Q: What chemical problem does this site pose?

A: The target, thymidine kinase from an unclassified Bacillota bacterium, presents strands with exposed greasy side chains among acidic residues and loops. A binder must cover the greasy parts without stranding charges away from water. The structures and all effects on binding described here are computed, not measured.

Q: The target sequence is: MRSIFFISGVFDSGKTTRLIKIFNDLPMGEAEGFACVKIYNDQQDTVGYALRRLSTNEELMFIYDKRFYDDSFEGHFEYERFVFSKNALRYVSDVIDKALKEPIIKTVFLDEIGTLELNDLGFNDILRKMIRSDKNIYLCINDRHIDDISRKYGINQYHCI

The starting minibinder, our first parent sequence, is: ERSRIRRVDNVTLRYRLRRDARGDVTATLTVIYRTPDGKLYWKLRRIILRADEPPRTARVRFVLGGYVFEVEVDADDLTATVRIRPASAAELQ

Co-folded model of the target and the binder:
């Protein structure tokens, strides 16, 4: 039986670090997923976030704070003070979709699950596919969203860690 | 519009050249580097080469993440020549 894990925390900026550590402790080649990593400028302002593919350690731009957005995204949408790359979301969906079909992949990781997914945006579609699969799943979720996310995606059994 | 990515070790340079209807060319250079502890840092440079003002080339040089970036933009060809090399001790000052 597969397991679903919520890597949760209200004040712990270390959720992504924990997700990466768990990924690195698994057998090589048996896991796939994405971490969401902050990007800083010289003044230590947060410029945005990159998606890091855990299996390759490659990054691509995902989110800009509007103050720093350089008009580099071919497709984008805005939510509050952020600009999101549609191409990055499609890339995540393509990679995860392939991983869900690969028998050697046992575990899938996804970072930054929250308000967007509750509004049918962001990773909503691929998250539904992940939940319907037989893979072990790790999700980084803010504590305040756990109940709403579990209800929305029909997650009846999960482990908070 | 022309876009390219160059990677050297812990450093990624993305540049984008766009010509508008008036012939003005904007070159946007974005550099991201990763520290050993996994932090990502970003710096942006933007150059505008106007259609009615020579020269139609520009050269940008900067140091980031231990590397020197030398970028030459040609607005007529809509091309960029990029060289990336380790910075010397003097260049890191």

The first round mutates the binder's arginine 16 to tyrosine and leucine 44 to threonine. What happens?

A: Computed binding goes down sharply. Arg16, on the binder's second strand, hydrogen-bonds to the backbone of target Asp70 and Asp71, while Leu44, on the fourth, grazes Asp70. The variant cannot be placed reliably, so the cause is unclear.

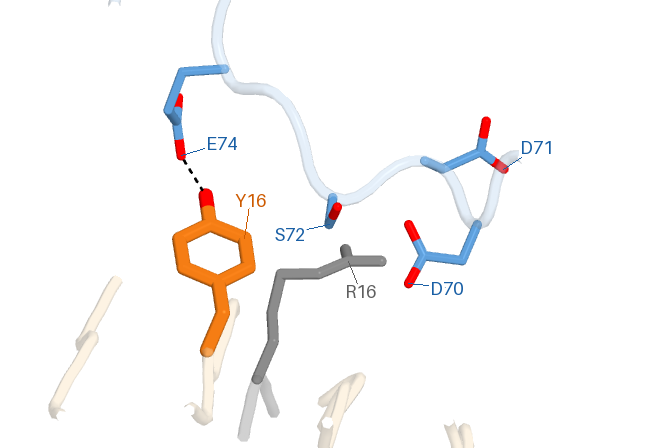
Arginine 16 to tyrosine near target Asp70, Asp71, Ser72 and Glu74, with the old side chain gray, the new orange and target residues blue. Each close-up shows one of several predicted models, with close polar atoms joined by dashes; the text counts only contacts that most of the models share.

Q: What about isoleucine 5 to arginine with arginine 16 to tyrosine?

A: This is predicted to bind worse. Arg5 only brushes target Glu59. Tyr16 keeps the bond to target Asp70 and rests on Ser72, but loses Asp71. Binder Arg14 gains a salt bridge to target Asp70, apparently without compensating.

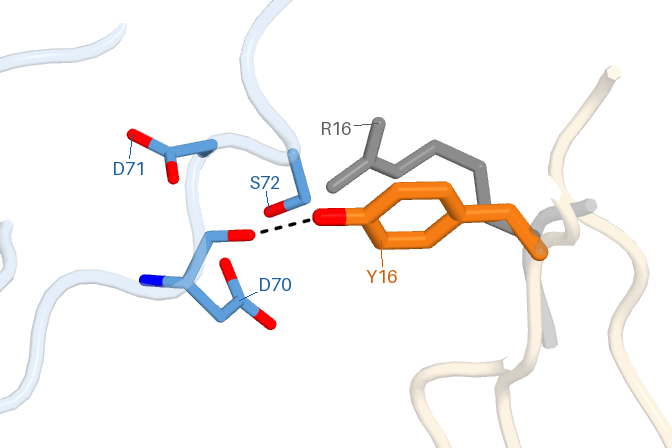
Arginine 16 to tyrosine beside target Asp70, Asp71 and Ser72.

Q: And arginine 14 to threonine, arginine 16 to serine and leucine 40 to tryptophan?

A: The modelled interaction gets much weaker, with no trustworthy pose. In the parent sequence, both arginines reach the target's Asp70–Ser72 loop, and Leu40 lies against target Val37, Ile39 and Glu59. Shorter side chains may fall short, or tryptophan may crowd its neighbours.

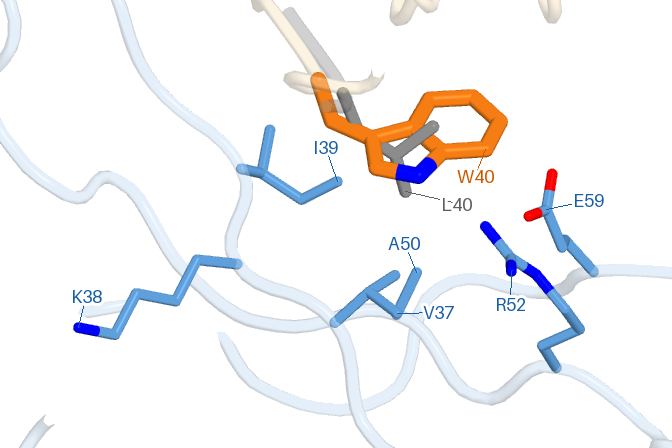
Leucine 40 to tryptophan near target Val37, Ile39 and Glu59.

Q: How about arginine 7 to histidine, arginine 14 to glutamine and arginine 16 to tyrosine?

A: Computed binding goes up greatly, and this becomes the parent sequence. His7 settles against target Glu58, where arginine merely skimmed Glu59. Position 14 leaves target Ser72 for Leu60 and Met61, its glutamine hydrogen-bonding to the Met61 backbone. Tyr16 now lies against target Phe73 and Glu74. The second strand seems to find a better seat, though no single mutation can take the credit.

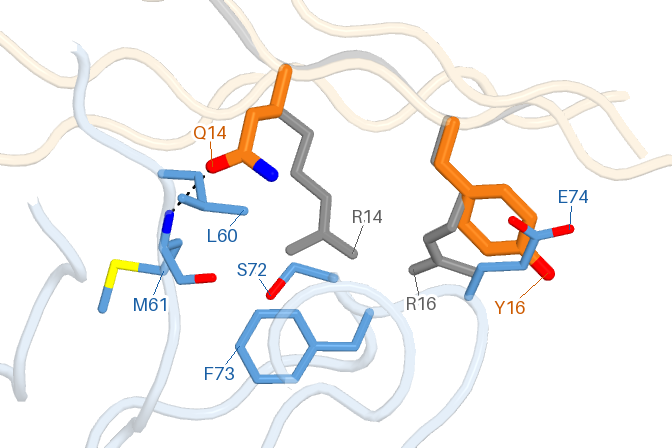
Arginine 16 to tyrosine and arginine 14 to glutamine near target Leu60, Met61, Phe73 and Glu74, with the old binder laid onto the new pose.

Q: Next come arginine 34 to asparagine and lysine 39 to valine.

A: They are predicted to be severely damaging, leaving no dependable pose. Binder Arg34, although near target Arg52, forms a salt bridge with Glu59 and bonds to the Asn57 backbone. Binder Lys39 lies along target Tyr40 and bonds to Gln44. The shorter, uncharged replacements probably cannot reproduce these links.

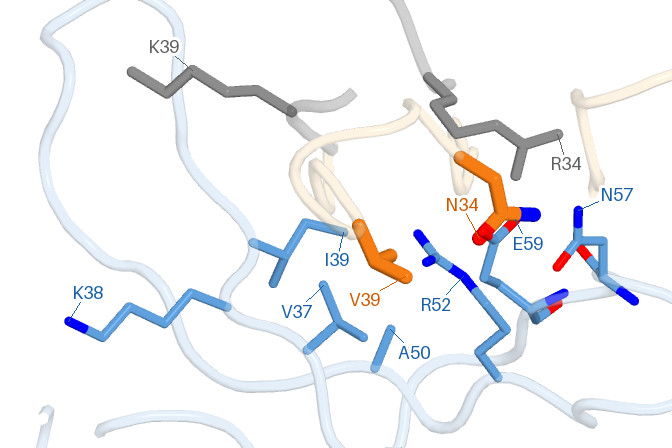
Arginine 34 to asparagine and lysine 39 to valine near target Arg52, Asn57 and Glu59, with the variant laid onto the earlier pose.

Q: What of glutamate 1 to glutamine and arginine 46 to leucine?

A: Both are predicted to be tolerated, with little change, and the parent sequence stays. Neither residue at position 1 holds a steady contact. Leu46 gives up arginine's salt bridge and backbone bond to target Asp70, while binder Arg18 engages Asp71 more closely. That bridge looks dispensable here.

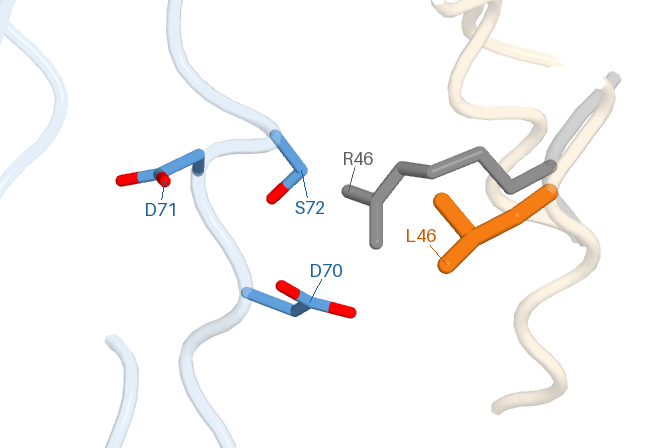
Arginine 46 to leucine beside target Asp70, Asp71 and Ser72.

Q: And arginine 18 to leucine with isoleucine 32 to alanine?

A: The variant is predicted to bind far worse. Leu18 loses the salt bridge to target Asp71. Ile32, on the binder's third strand, covers target Ile39, Leu60 and Met61, whereas alanine holds none of them. Uncovering this greasy patch is a plausible cause.

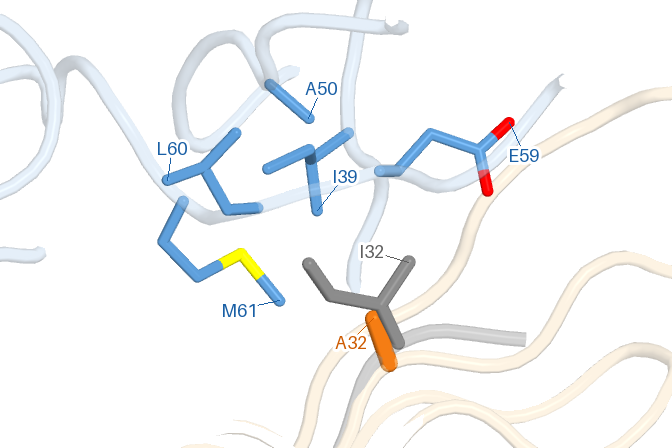
Isoleucine 32 to alanine facing target Ile39, Leu60 and Met61.

Q: What follows from tyrosine 16 to histidine and leucine 40 to glutamine?

A: The modelled interaction gets much weaker. His16 keeps target Glu74 but loses Phe73. Gln40 retains the backbone pairing with target Tyr40, yet leaves Glu59 and sets a polar amide against Val37 and Ile39, which may be costly. Binder Ile32 also slips off target Ile39.

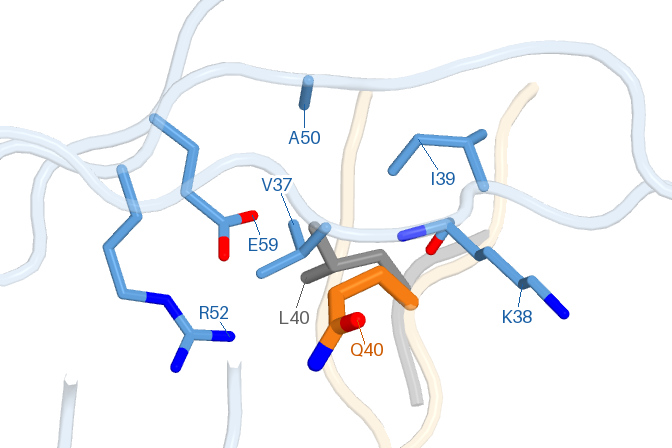
Leucine 40 to glutamine near target Val37, Ile39 and Glu59.

Q: Consider threonine 12 to serine, leucine 44 to threonine and valine 73 to isoleucine.

A: Computed binding goes down. Ser12 preserves the bond to the target's Glu59 backbone, and binder position 73 stays out of the interface. Thr44 gains a hydrogen bond to target Asp70, but binder Arg18 and Arg46 lose their salt bridges, possibly a poor exchange.

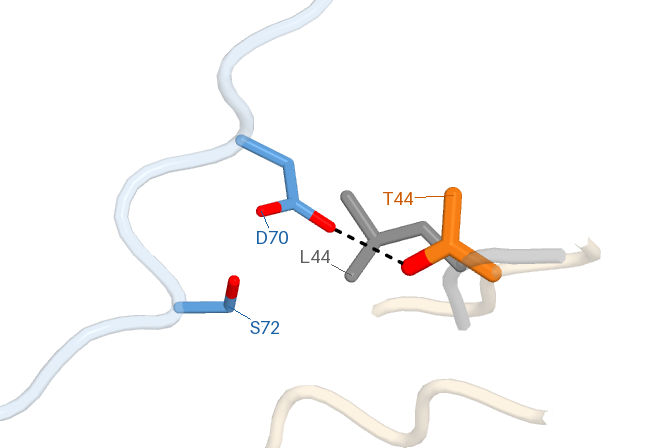
Leucine 44 to threonine beside target Asp70 and Ser72.

Q: What about threonine 28 to aspartate, isoleucine 32 to leucine and leucine 40 to tyrosine?

A: Together they are predicted to weaken binding greatly. Asp28 still touches target Ser72, but brings negative charge to an acidic loop. Leu32 trades target Met61 for Glu59. Tyr40 adds hydrogen bonds to target Arg52 and Glu59, while binder Arg34 loses Asn57. Repulsion or altered packing could outweigh the new bonds.

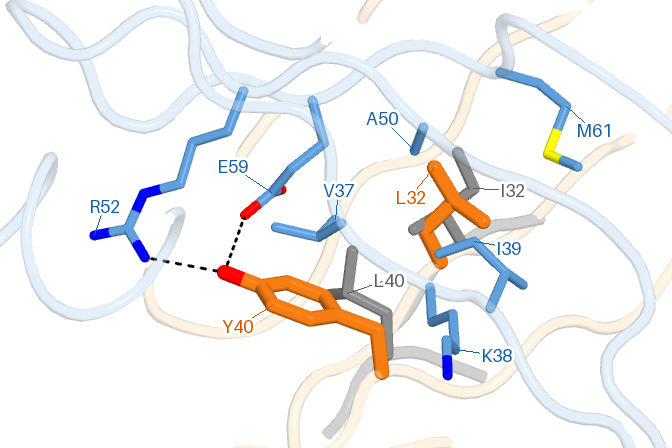
Leucine 40 to tyrosine and isoleucine 32 to leucine near target Ile39, Arg52, Glu59 and Met61.

Q: And histidine 7 to arginine, tyrosine 16 to arginine and threonine 35 to alanine?

A: This is predicted to bind worse. Arg7 gains a salt bridge to target Glu58, Arg16 adds backbone bonds to target Asp71 and Phe73, and position 35 stays uninvolved. Binder Ile5 loses target Leu60 and binder Arg46 its bridge, but the contacts do not clearly explain the decline.

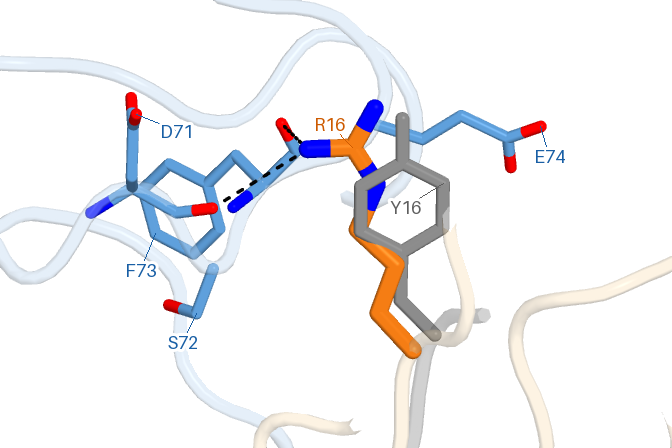
Tyrosine 16 to arginine near target Asp71, Phe73 and Glu74.

Q: Suppose tyrosine 16, arginine 18 and leucine 44 all go to phenylalanine.

A: The modelled interaction gets weaker. Phe16 shifts from target Phe73 to Ser72, keeping Glu74. Phe18 loses the bridge to target Asp71, and Phe44 presses on Asp70, which loses its bridge to binder Arg46. These nonpolar rings probably make poor partners for the loop's carboxylates.

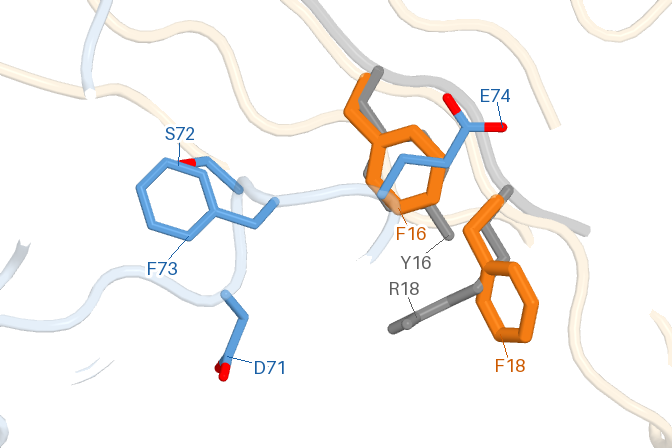
Tyrosine 16 and arginine 18 to phenylalanine near target Asp71, Ser72, Phe73 and Glu74.

Q: How do glutamate 1 to serine and tryptophan 42 to valine fare?

A: They are predicted to strengthen binding, giving a new parent sequence. Ser1 hydrogen-bonds to target Glu74, where glutamate had no steady contact. Val42 gives up tryptophan's contacts with target Asn41, Val47 and Tyr64, but keeps Ile39 and the Tyr40 backbone pairing, and gains Met61. Binder Tyr33 now bonds to target Asp42. Compact, strand-favoring valine may fit more snugly, though either mutation could be responsible.

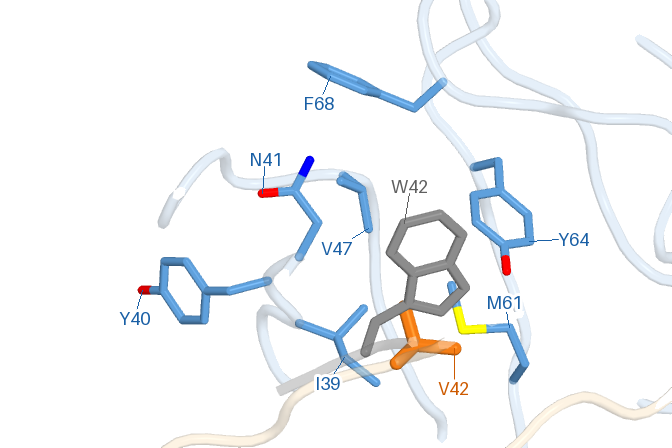
Tryptophan 42 to valine near target Ile39, Tyr40, Met61 and Tyr64.

Q: And serine 1 to methionine with tyrosine 16 to arginine?

A: Computed binding is essentially unchanged, so the parent sequence stays. Met1 swaps the bond to target Glu74 for contact with Asn87. Arg16 replaces ring packing on target Phe73 with backbone hydrogen bonds and a salt bridge to Asp71, apparently another workable way to hold this loop.

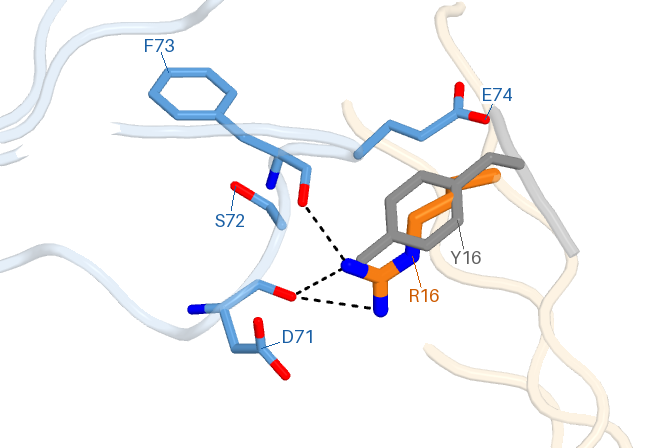
Tyrosine 16 to arginine beside target Asp71, Phe73 and Glu74.

Q: What about tyrosine 16 to glutamine, arginine 18 to proline and leucine 40 to tyrosine?

A: These are predicted to be damaging. Gln16 loses target Phe73 but bonds to Ser72, Glu74 and Asn87. Pro18 touches target Glu74, where arginine no longer had a steady contact, though proline may distort the strand. Tyr40 keeps leucine's contacts and bonds to target Arg52, while binder Gln14 loses target Leu60.

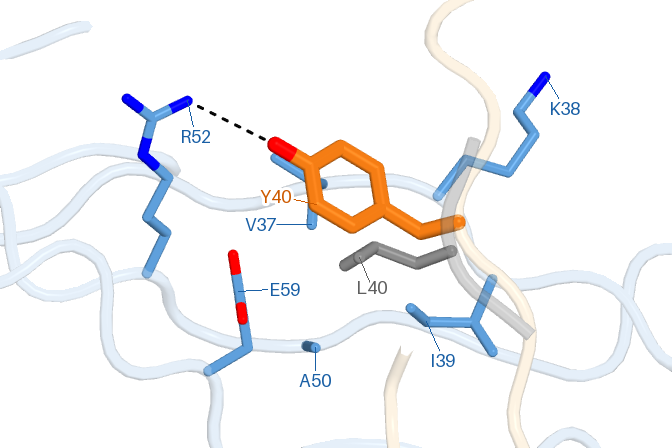
Leucine 40 to tyrosine near target Val37, Ile39, Arg52 and Glu59.

Q: Which design is best overall?

A: The one carrying Ser1, His7, Gln14, Tyr16 and Val42. It has a confidently modelled interface and is predicted to bind far better than the start.

Its sequence is: SRSRIRHVDNVTLQYYLRRDARGDVTATLTVIYRTPDGKLYVKLRRIILRADEPPRTARVRFVLGGYVFEVEVDADDLTATVRIRPASAAELQ

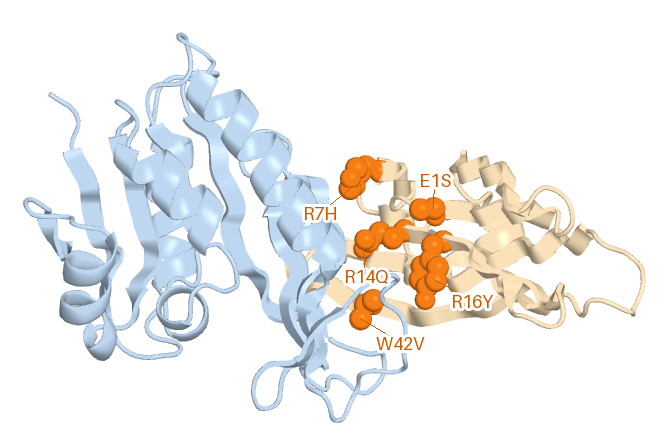
The final complex, target pale blue and binder pale orange, with side chains that differ from the start as orange spheres.

Q: What does this target want from a binder?

A: The predictions favor a strand that pairs with target Tyr40 through binder positions 40 and 42, with Ile32, Leu40 and Val42 covering the patch of target Val37, Ile39, Leu60 and Met61. Around that core, they favor binder Gln14 at the target's Met61 backbone, His7 against Glu58, and long, basic Arg34 and Lys39 reaching Glu59 and Gln44. Binder position 16 suits tyrosine or, in some settings, arginine, while positions 1 and 46 look permissive.

Since mutations came in groups, the cautions are inferences. The predictions disfavor shrinking or reshaping binder Ile32, putting polar or bulky residues at 40, and facing the target's Asp70–Glu74 loop with added negative charge or several nonpolar rings. Extra hydrogen bonds alone do not ensure stronger predicted binding.